The binder covered a patch of a PEP-utilizing enzyme from Actinomycetes where a β-strand, the ends of two helices and several loops came together. Rich in glycine and alanine, this surface offered backbone for hydrogen bonding as well as side chains to pack against.

Target sequence: MAGVGVLRGVGASAGRVTGRARIVHEPGRARVEPGEILVVATTDPGWTPLFLTAAALVTETGAIMAHGPTVAREYGMPAVISVPGATRLITDGQVVTVDGAAGTVTTAL

Starting nanobody (VHH): QVQLVETGGGLVQPGGSLRLSCTASGFTISDYLMRWVRQAPGKGLEWLSGIKASDGSTTYADSVKGRFTISRDNAKNTLYLQMNSLQPDDTAVYFCAAFDVYYDPGYYPGLSPFYWGQGTQVTVSS

Predicted complex (target, then binder):
């Protein structure tokens, strides 16, 4: 049905959270509010402190062994990486559920 | 009524130490992903350290590893941050935060609770 969908990637850090998506294209200009789920195209190791202020991390690309996903996993913050088109298919402010074990991002109505 | 209250900030000389406390009411901190975050003047938020709900293991940002230690006392429902070897660029407002991350199969939909304290000022200057 319209408004409900499942985006699939690779689970990088187990856990399930529901929050509002924040699409970030330029991390140096980004501000993530408490409880928001950060959605980015890729990660740079220098961005990890910003990413870990979010409730969860979703990336379009990335490797399971990259620094950000690794720290997220050690901390226990949910993360799904390699979600094709995540920054385009998820609308800024959209409520989504990130399942880091299943590797899914589910839109909620 | 949920509340997180940070205390222990203050003025300290370079090389000094402070211990921050964050006392929770209205929820049990061992059920939550707890973290310390800071915001320096004119800067964005920077995650510093966290402690897992599930097993109590701790993680640290590279910028503070070896100098800061996160801990919790579940009987007092209090999170701590021991800060050693403080330098002027550690000057910031320090916040604790709690986030409910669901690990069990019976998960139900709805926005996950996220709680944030008012912060405590740490100033490092000679």
């Amino acid at each position: 049905m319209a408004g409900v969908g499942v985006l699939r990637g690779v689970g990088a850090s187990a856990g399930r959270v529901t929050g509002r998506a924040r699409i970030v294209h330029e991390p140096g200009r980004a501000r993530v509010e408490p409880g928001e789920i950060l959605v980015v195209a890729t990660t740079d190791p220098g961005w990890t402190p910003l990413f870990l202020t979010a409730a969860a991390l979703v990336t379009e690309t990335g490797a399971i062994m990259a620094h950000g996903p690794t720290v997220a996993r050690e901390y226990g913050m949910p993360a799904v990486i390699s979600v094709p088109g995540a920054t385009r298919l998820i609308t800024d402010g959209q409520v989504v559920t990130v399942d880091g074990a299943a590797g899914t991002v589910t839109t909620a109505l | 009524q949920v509340q997180l209250v940070e205390t222990g900030g203050g003025l300290v000389q370079p090389g000094g130490s402070l211990r921050l406390s964050c006392t929770a009411s209205g929820f049990t901190i061992s059920d939550y992903l707890m973290r310390w975050v800071r915001q320096a003047p004119g800067k964005g938020l920077e995650w510093l350290s966290g402690i897992k709900a599930s097993d109590g293991s701790t993680t640290y940002a590279d910028s503070v590893k070896g100098r800061f230690t996160i801990s919790r006392d579940n009987a007092k429902n209090t999170l701590y941050l021991q800060m050693n070897s403080l330098q002027p660029d550690d000057t910031a407002v320090y916040f604790c935060a709690a986030f409910d991350v669901y690990y069990d199969p019976g998960y139900y939909p709805g926005l996950s609770p996220f709680y944030w304290g008012q912060g405590t000022q740490v100033t490092v200057s000679s």

Residues are numbered sequentially along each chain, without an antibody numbering scheme. The binder's CDR3 lay along the target strand from Arg16 to Arg20, while CDR1, CDR2 and part of the framework gathered around target Tyr75. All structures and outcomes here came from computation, and no affinity was measured. Each trial edited the best design so far, called the template.

## Trial 1: Y107W

Scoring Y107W suggested much poorer binding to the target. In CDR3, Tyr107 had rested against target Arg16 and Thr97, whereas the variant could not be placed reliably. The larger indole may not have fitted the space the phenol occupied. The starting design remained the template.

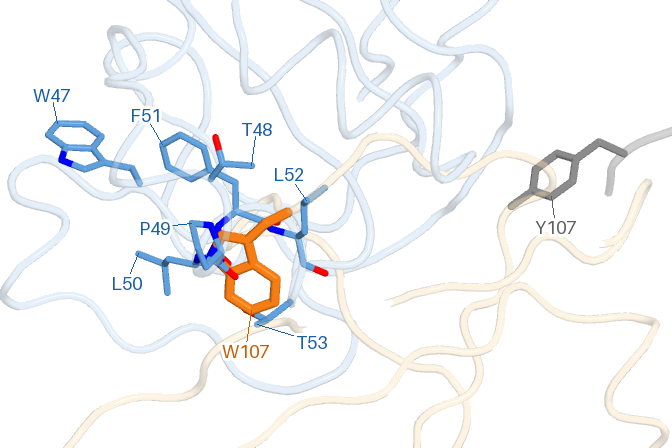
Y107W overlaid on the earlier pose, with the old side chain gray, the new one orange and target residues Trp47 to Thr53 blue. These views use one predicted model apiece and draw its polar contacts as dashes; the text counts only contacts that most of the models share.

## Trial 2: R35L/L111I

The R35L/L111I variant was predicted to bind far more weakly than the template and was dropped. Arg35 of CDR1 had hydrogen-bonded to target Tyr75 and the backbone of Leu52, Thr53 and Ala54, while Leu111 of CDR3 had covered target Gly19 and Val95. No dependable pose emerged. Leucine cannot replace arginine's side-chain hydrogen bonds, a plausible cause, though isoleucine's branching may also have mattered.

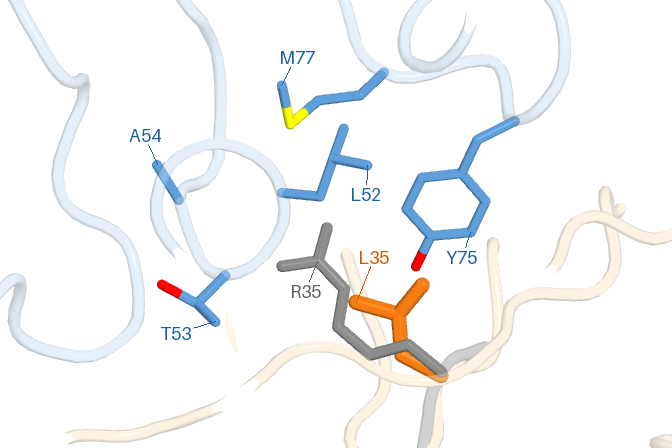
R35L overlaid on the earlier pose, near target Leu52, Thr53, Ala54 and Tyr75.

## Trial 3: D100W/S112I

Comparing D100W/S112I with the template gave a large predicted advantage to the template, which was kept. In CDR3, Asp100 had only grazed target Val17, but Ser112 had bonded to the backbone of target Thr18 through both its main chain and its hydroxyl. The variant's placement was uncertain. Either the lost hydroxyl or the added bulk could have been responsible.

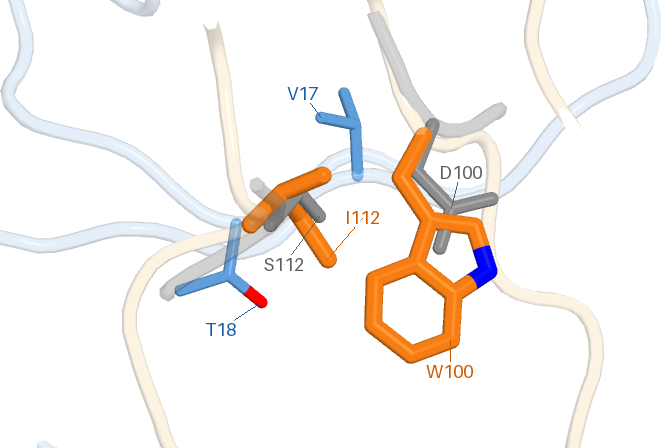
D100W/S112I beside target Val17 and Thr18.

## Trial 4: D100R

For the binder carrying D100R, modelled association was favored over the template. Arg100 only brushed target Arg16 and Val17. Elsewhere, binder Lys52 gained a hydrogen bond to the backbone of target Arg73, while binder Leu33 left target Tyr75 and binder Arg35 lost bonds to target Thr53 and Tyr75. These mixed changes did not explain the improvement. The variant became the template.

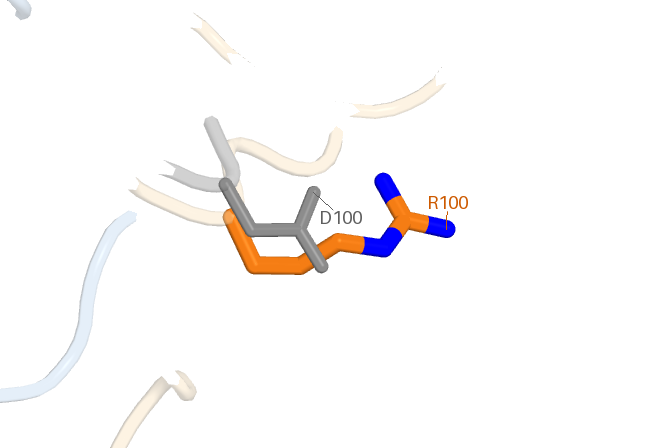
D100R, with no target residue near enough to be drawn.

## Trial 5: K52R/F99L

Scoring K52R/F99L suggested better binding, and both edits were carried forward. In CDR2, Arg52 kept lysine's bond to the backbone of target Arg73 but gave up its contacts with Glu74, Tyr75 and Gly76. In CDR3, Phe99 had touched target Pro34, Gly35 and Ala55, whereas Leu99 met only Ala55. Binder Arg35 also lost its bond to target Leu52. The thinner contacts left the gain unexplained, and neither edit could be credited alone.

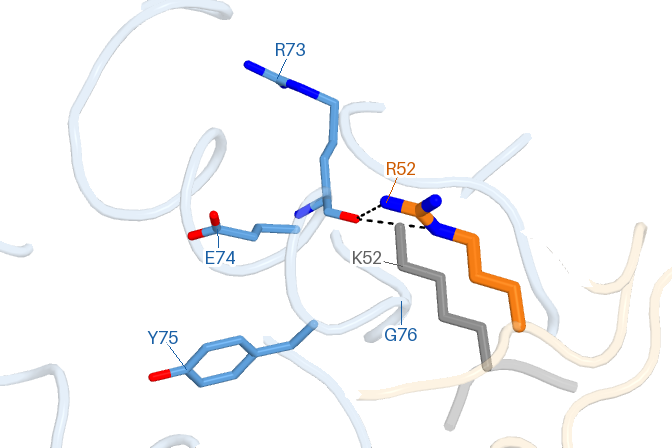
K52R beside target Arg73, Glu74, Tyr75 and Gly76.

## Trial 6: Y103S/F114K

The Y103S/F114K variant was expected to bind much more weakly than the template and was set aside. Within CDR3, Tyr103 had lain over target Gly15, and Phe114 over target Pro34, Gly35 and Thr53. The variant found no convincing position. Flat rings suit the backbone that glycine leaves exposed, and a small serine or a charged lysine probably replaced that packing poorly.

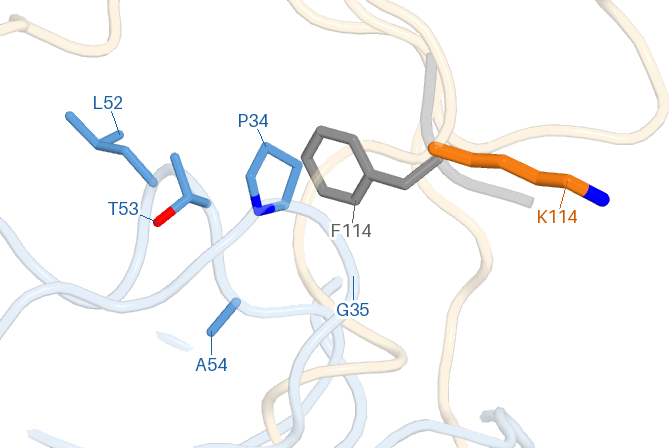
F114K overlaid on the earlier pose, near target Pro34, Gly35 and Thr53.

## Trial 7: L111P/S112A

Against L111P/S112A, the template held the predicted advantage and stayed. Binder Leu111 had packed against target Thr18, Gly19 and Val95, but proline scarcely reached the first two. Binder Ala112 kept the main-chain pairing with target Thr18 while losing serine's hydroxyl bond and its contact with Val17. Binder Gly106 also released target Arg16, consistent with a looser hold along the strand.

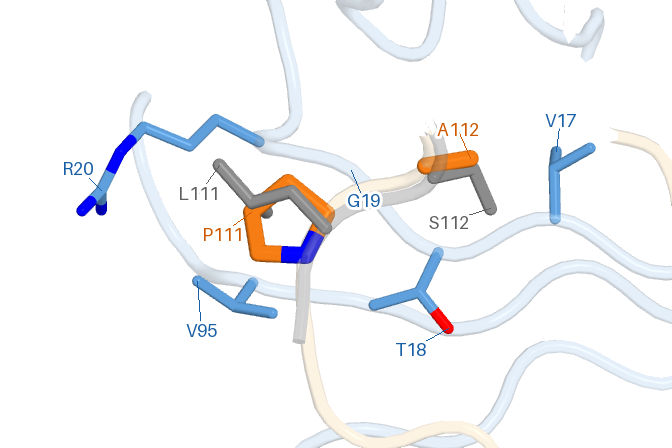
L111P/S112A beside target Val17 to Arg20 and Val95.

## Trial 8: L99Y

With L99Y, computed association was strongly disfavored relative to the template, so leucine was retained. Binder Leu99 had sat against target Ala55, and the variant gave no trustworthy pose. Because earlier designs had accommodated phenylalanine here, the difficulty may have been tyrosine's hydroxyl, which adds length and is costly to bury without a partner.

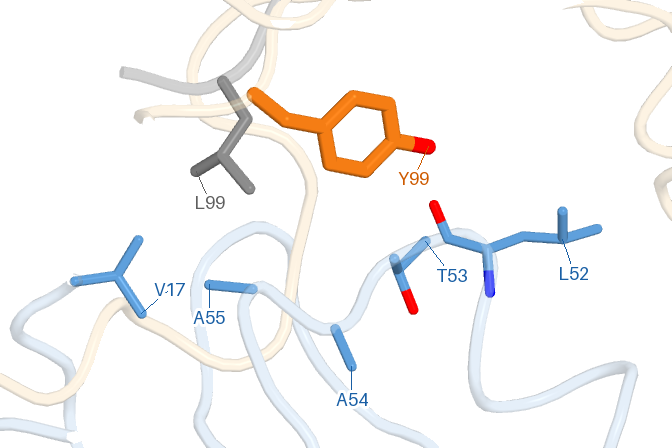
L99Y overlaid on the earlier pose, near target Val17 and Leu52 to Ala55.

## Trial 9: Y108Q/L111Y

Scoring Y108Q/L111Y suggested essentially unchanged binding, and the template stood. In CDR3, Tyr108 had leaned on target Arg16, whereas Gln108 touched and hydrogen-bonded to Thr18. Binder Tyr111 kept leucine's packing on target Gly19 and Val95 and traded Thr18 for contact and a hydrogen bond with Arg20. A backbone bond to target Arg16 passed from binder Gly106 to Tyr107. Gains and losses appeared to cancel.

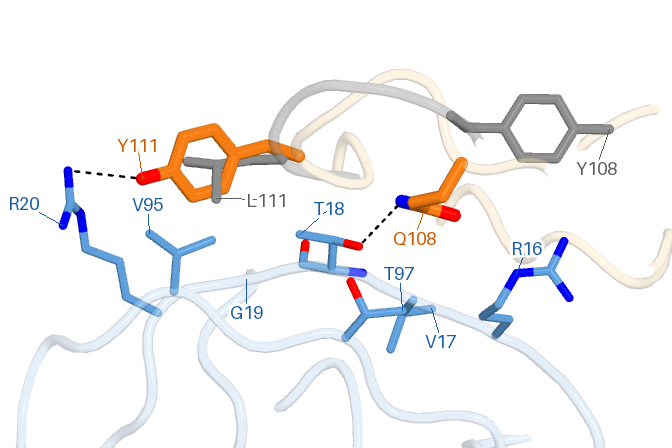
Y108Q/L111Y beside target Arg16 to Arg20 and Val95.

## Trial 10: S112T/F114T

The S112T/F114T variant was predicted to bind far more weakly than the template and was not kept. Binder Ser112 had fitted against target Val17 and Thr18, and binder Phe114 against target Pro34, Gly35 and Thr53. No reliable complex was obtained. Threonine preserved serine's hydroxyl, so its extra methyl group or the loss of the phenyl ring seemed the likelier cause.

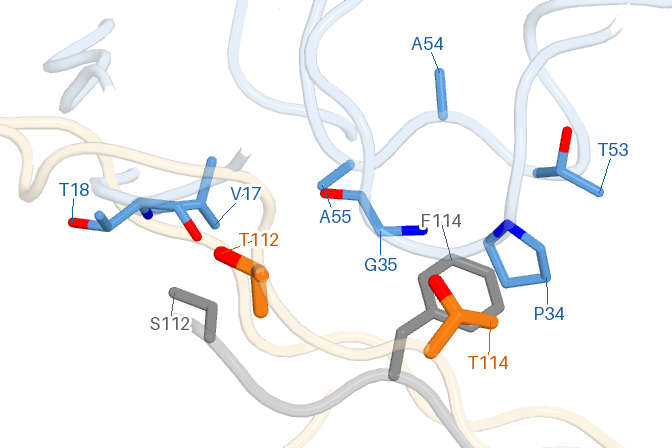
S112T/F114T overlaid on the earlier pose, near target Val17, Thr18, Pro34, Gly35 and Thr53.

## Trial 11: R52E

Between R52E and the template, the predicted advantage went heavily to the template, and arginine stayed. Binder Arg52 had donated a hydrogen bond to the backbone of target Arg73, while the variant had no well-defined pose. Glutamate cannot donate to a carbonyl, and its charge may have been repelled by nearby target Glu74.

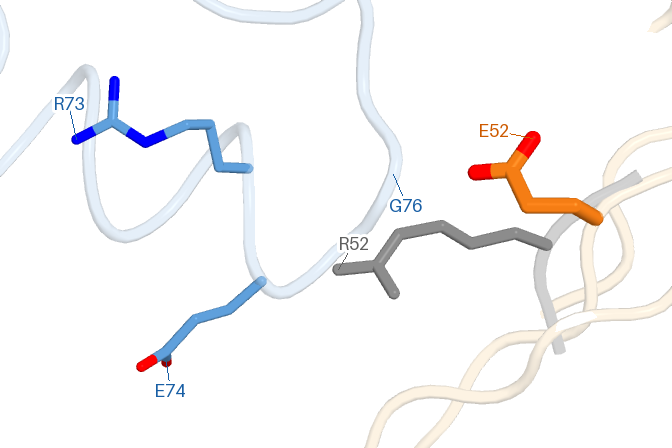
R52E beside target Arg73, Glu74 and Gly76.

## Trial 12: Y102F

For the binder carrying Y102F, modelled association was on par with the template, which was retained. Like tyrosine, Phe102 in CDR3 paired its backbone with that of target Arg16 and packed against the same residue. The hydroxyl therefore seemed dispensable.

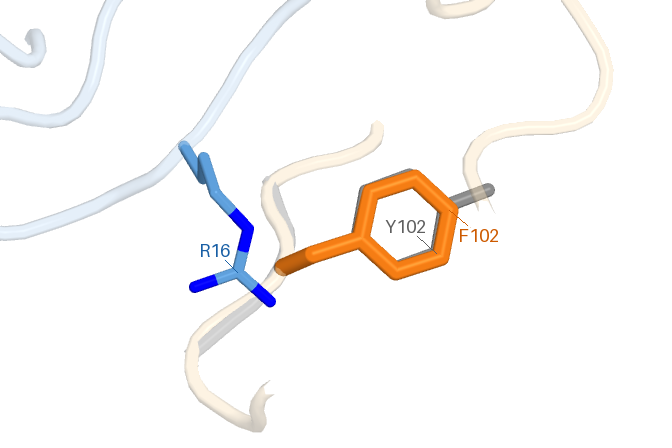
Y102F beside target Arg16.

## Trial 13: G106D

Scoring G106D suggested much poorer binding, and the edit was discarded. The backbone of Gly106 in CDR3 had hydrogen-bonded to target Arg16. Although aspartate can pair with arginine, the variant could not be positioned with confidence. The loop may have needed glycine's small size or unusual backbone angles.

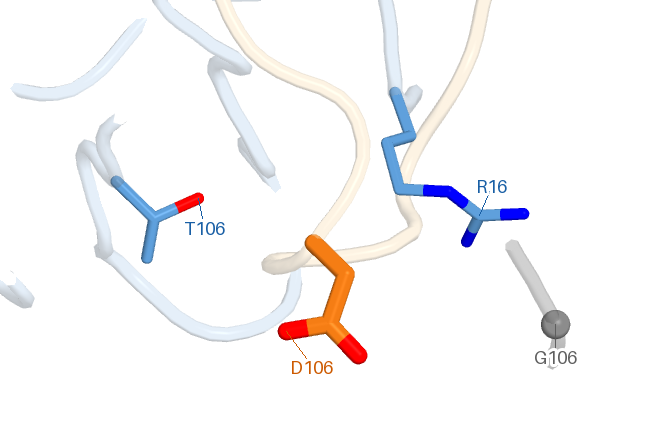
G106D overlaid on the earlier pose, near target Arg16 and Thr106.

## Trial 14: Y108Q

The Y108Q variant was predicted to bind far more weakly than the template, which stayed in place. Binder Tyr108 had packed against target Arg16, but glutamine found no lasting partner. Binder Gly106 lost its bond to Arg16 too, although binder Arg35 gained one to the backbone of target Ala54. Since Y108Q/L111Y had tied with this same template, Tyr111 had probably compensated for the glutamine.

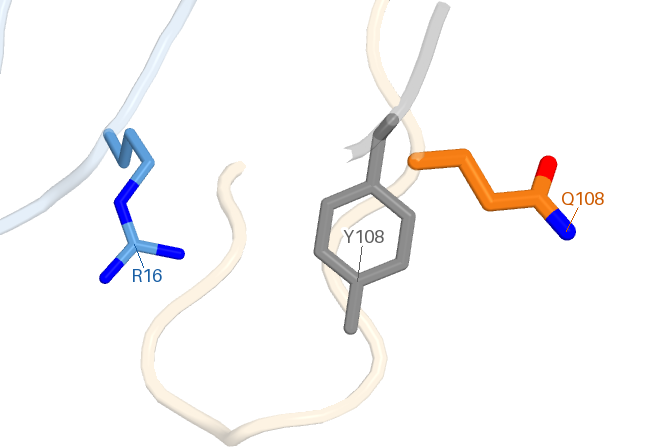
Y108Q beside target Arg16.

## Trial 15: L33N/Y102E

Comparing L33N/Y102E with the template gave the predicted advantage to the variant, which replaced it. In CDR1, Leu33 had merely touched target Gly76, whereas Asn33 hydrogen-bonded to its backbone. Binder Glu102 kept tyrosine's pairing and packing with target Arg16 and brought a complementary charge. Binder Arg35 regained its bond to target Leu52, while binder Tyr108 left Arg16. Either edit, or both, could have helped.

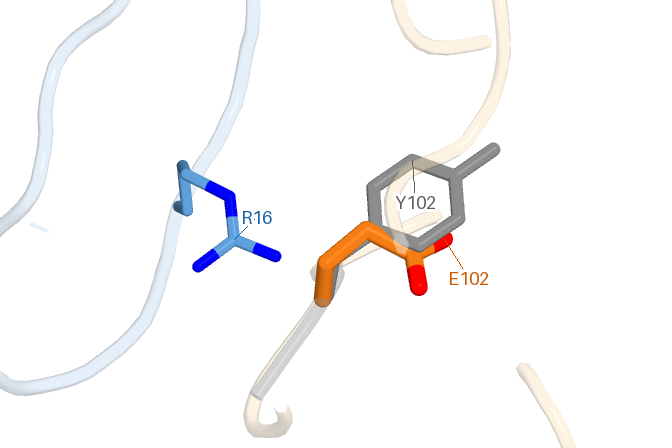
Y102E beside target Arg16.

## Trial 16: L99I

With L99I, computed association was disfavored relative to the template, so leucine remained. Binder Ile99 still touched target Ala55, and binder Tyr108 and Phe114 gained packing on target Arg16 and Ala55, respectively. However, binder Arg35 lost its bond to the backbone of target Leu52. Branching closer to the main chain may have shifted neighboring residues unfavorably.

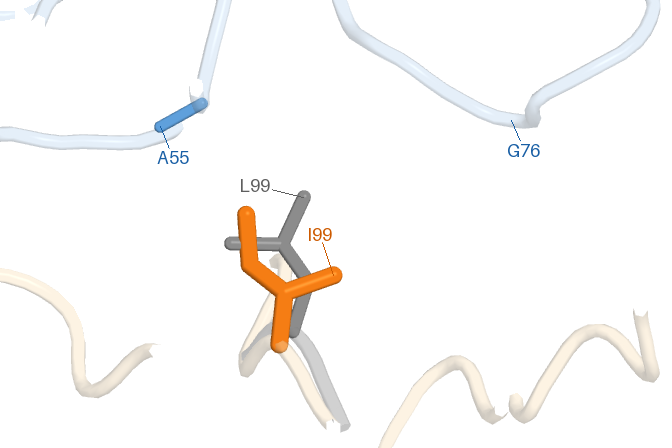
L99I beside target Ala55 and Gly76.

## The resulting design

The best design came from trial 15 and carried L33N/K52R/F99L/D100R/Y102E. It was predicted to bind far better than the start, and its interface was modelled with confidence.

Final sequence: QVQLVETGGGLVQPGGSLRLSCTASGFTISDYNMRWVRQAPGKGLEWLSGIRASDGSTTYADSVKGRFTISRDNAKNTLYLQMNSLQPDDTAVYFCAALRVEYDPGYYPGLSPFYWGQGTQVTVSS

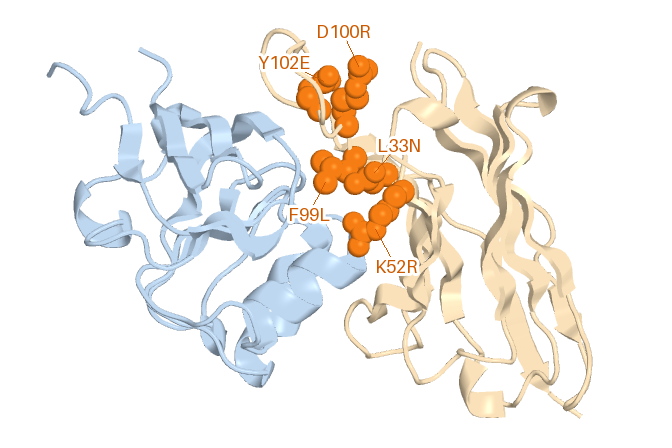
The whole final complex, with the target pale blue, the binder pale orange and side chains that differ from the start as orange spheres.

## What this target wants from a binder

The predictions favored a binder that satisfied the target's exposed backbone. Around the helix ends, this meant hydrogen-bond donors: binder Asn33, Arg35 and Arg52, reaching target Gly76, Leu52 and Arg73, respectively. Along the strand, binder positions 102 and 112 paired with target Arg16 and Thr18. Position 102 accepted an aromatic ring or, alongside Asn33, glutamate. Every replacement of Ser112 fared worse, though always with a second edit.

Around these bonds, the favored binder had leucine at 99, arginine rather than aspartate at 100, glycine at 106 and a sizeable packing residue at 111. It also retained tyrosines at 103, 107 and 108 and phenylalanine at 114. The predictions argued against glutamate at 52, tyrosine or isoleucine at 99, aspartate at 106, tryptophan at 107 and glutamine at 108 without Tyr111. On the less direct evidence of paired edits, they also discouraged proline or isoleucine at 111 and the loss of Arg35 or the rings at 103 and 114.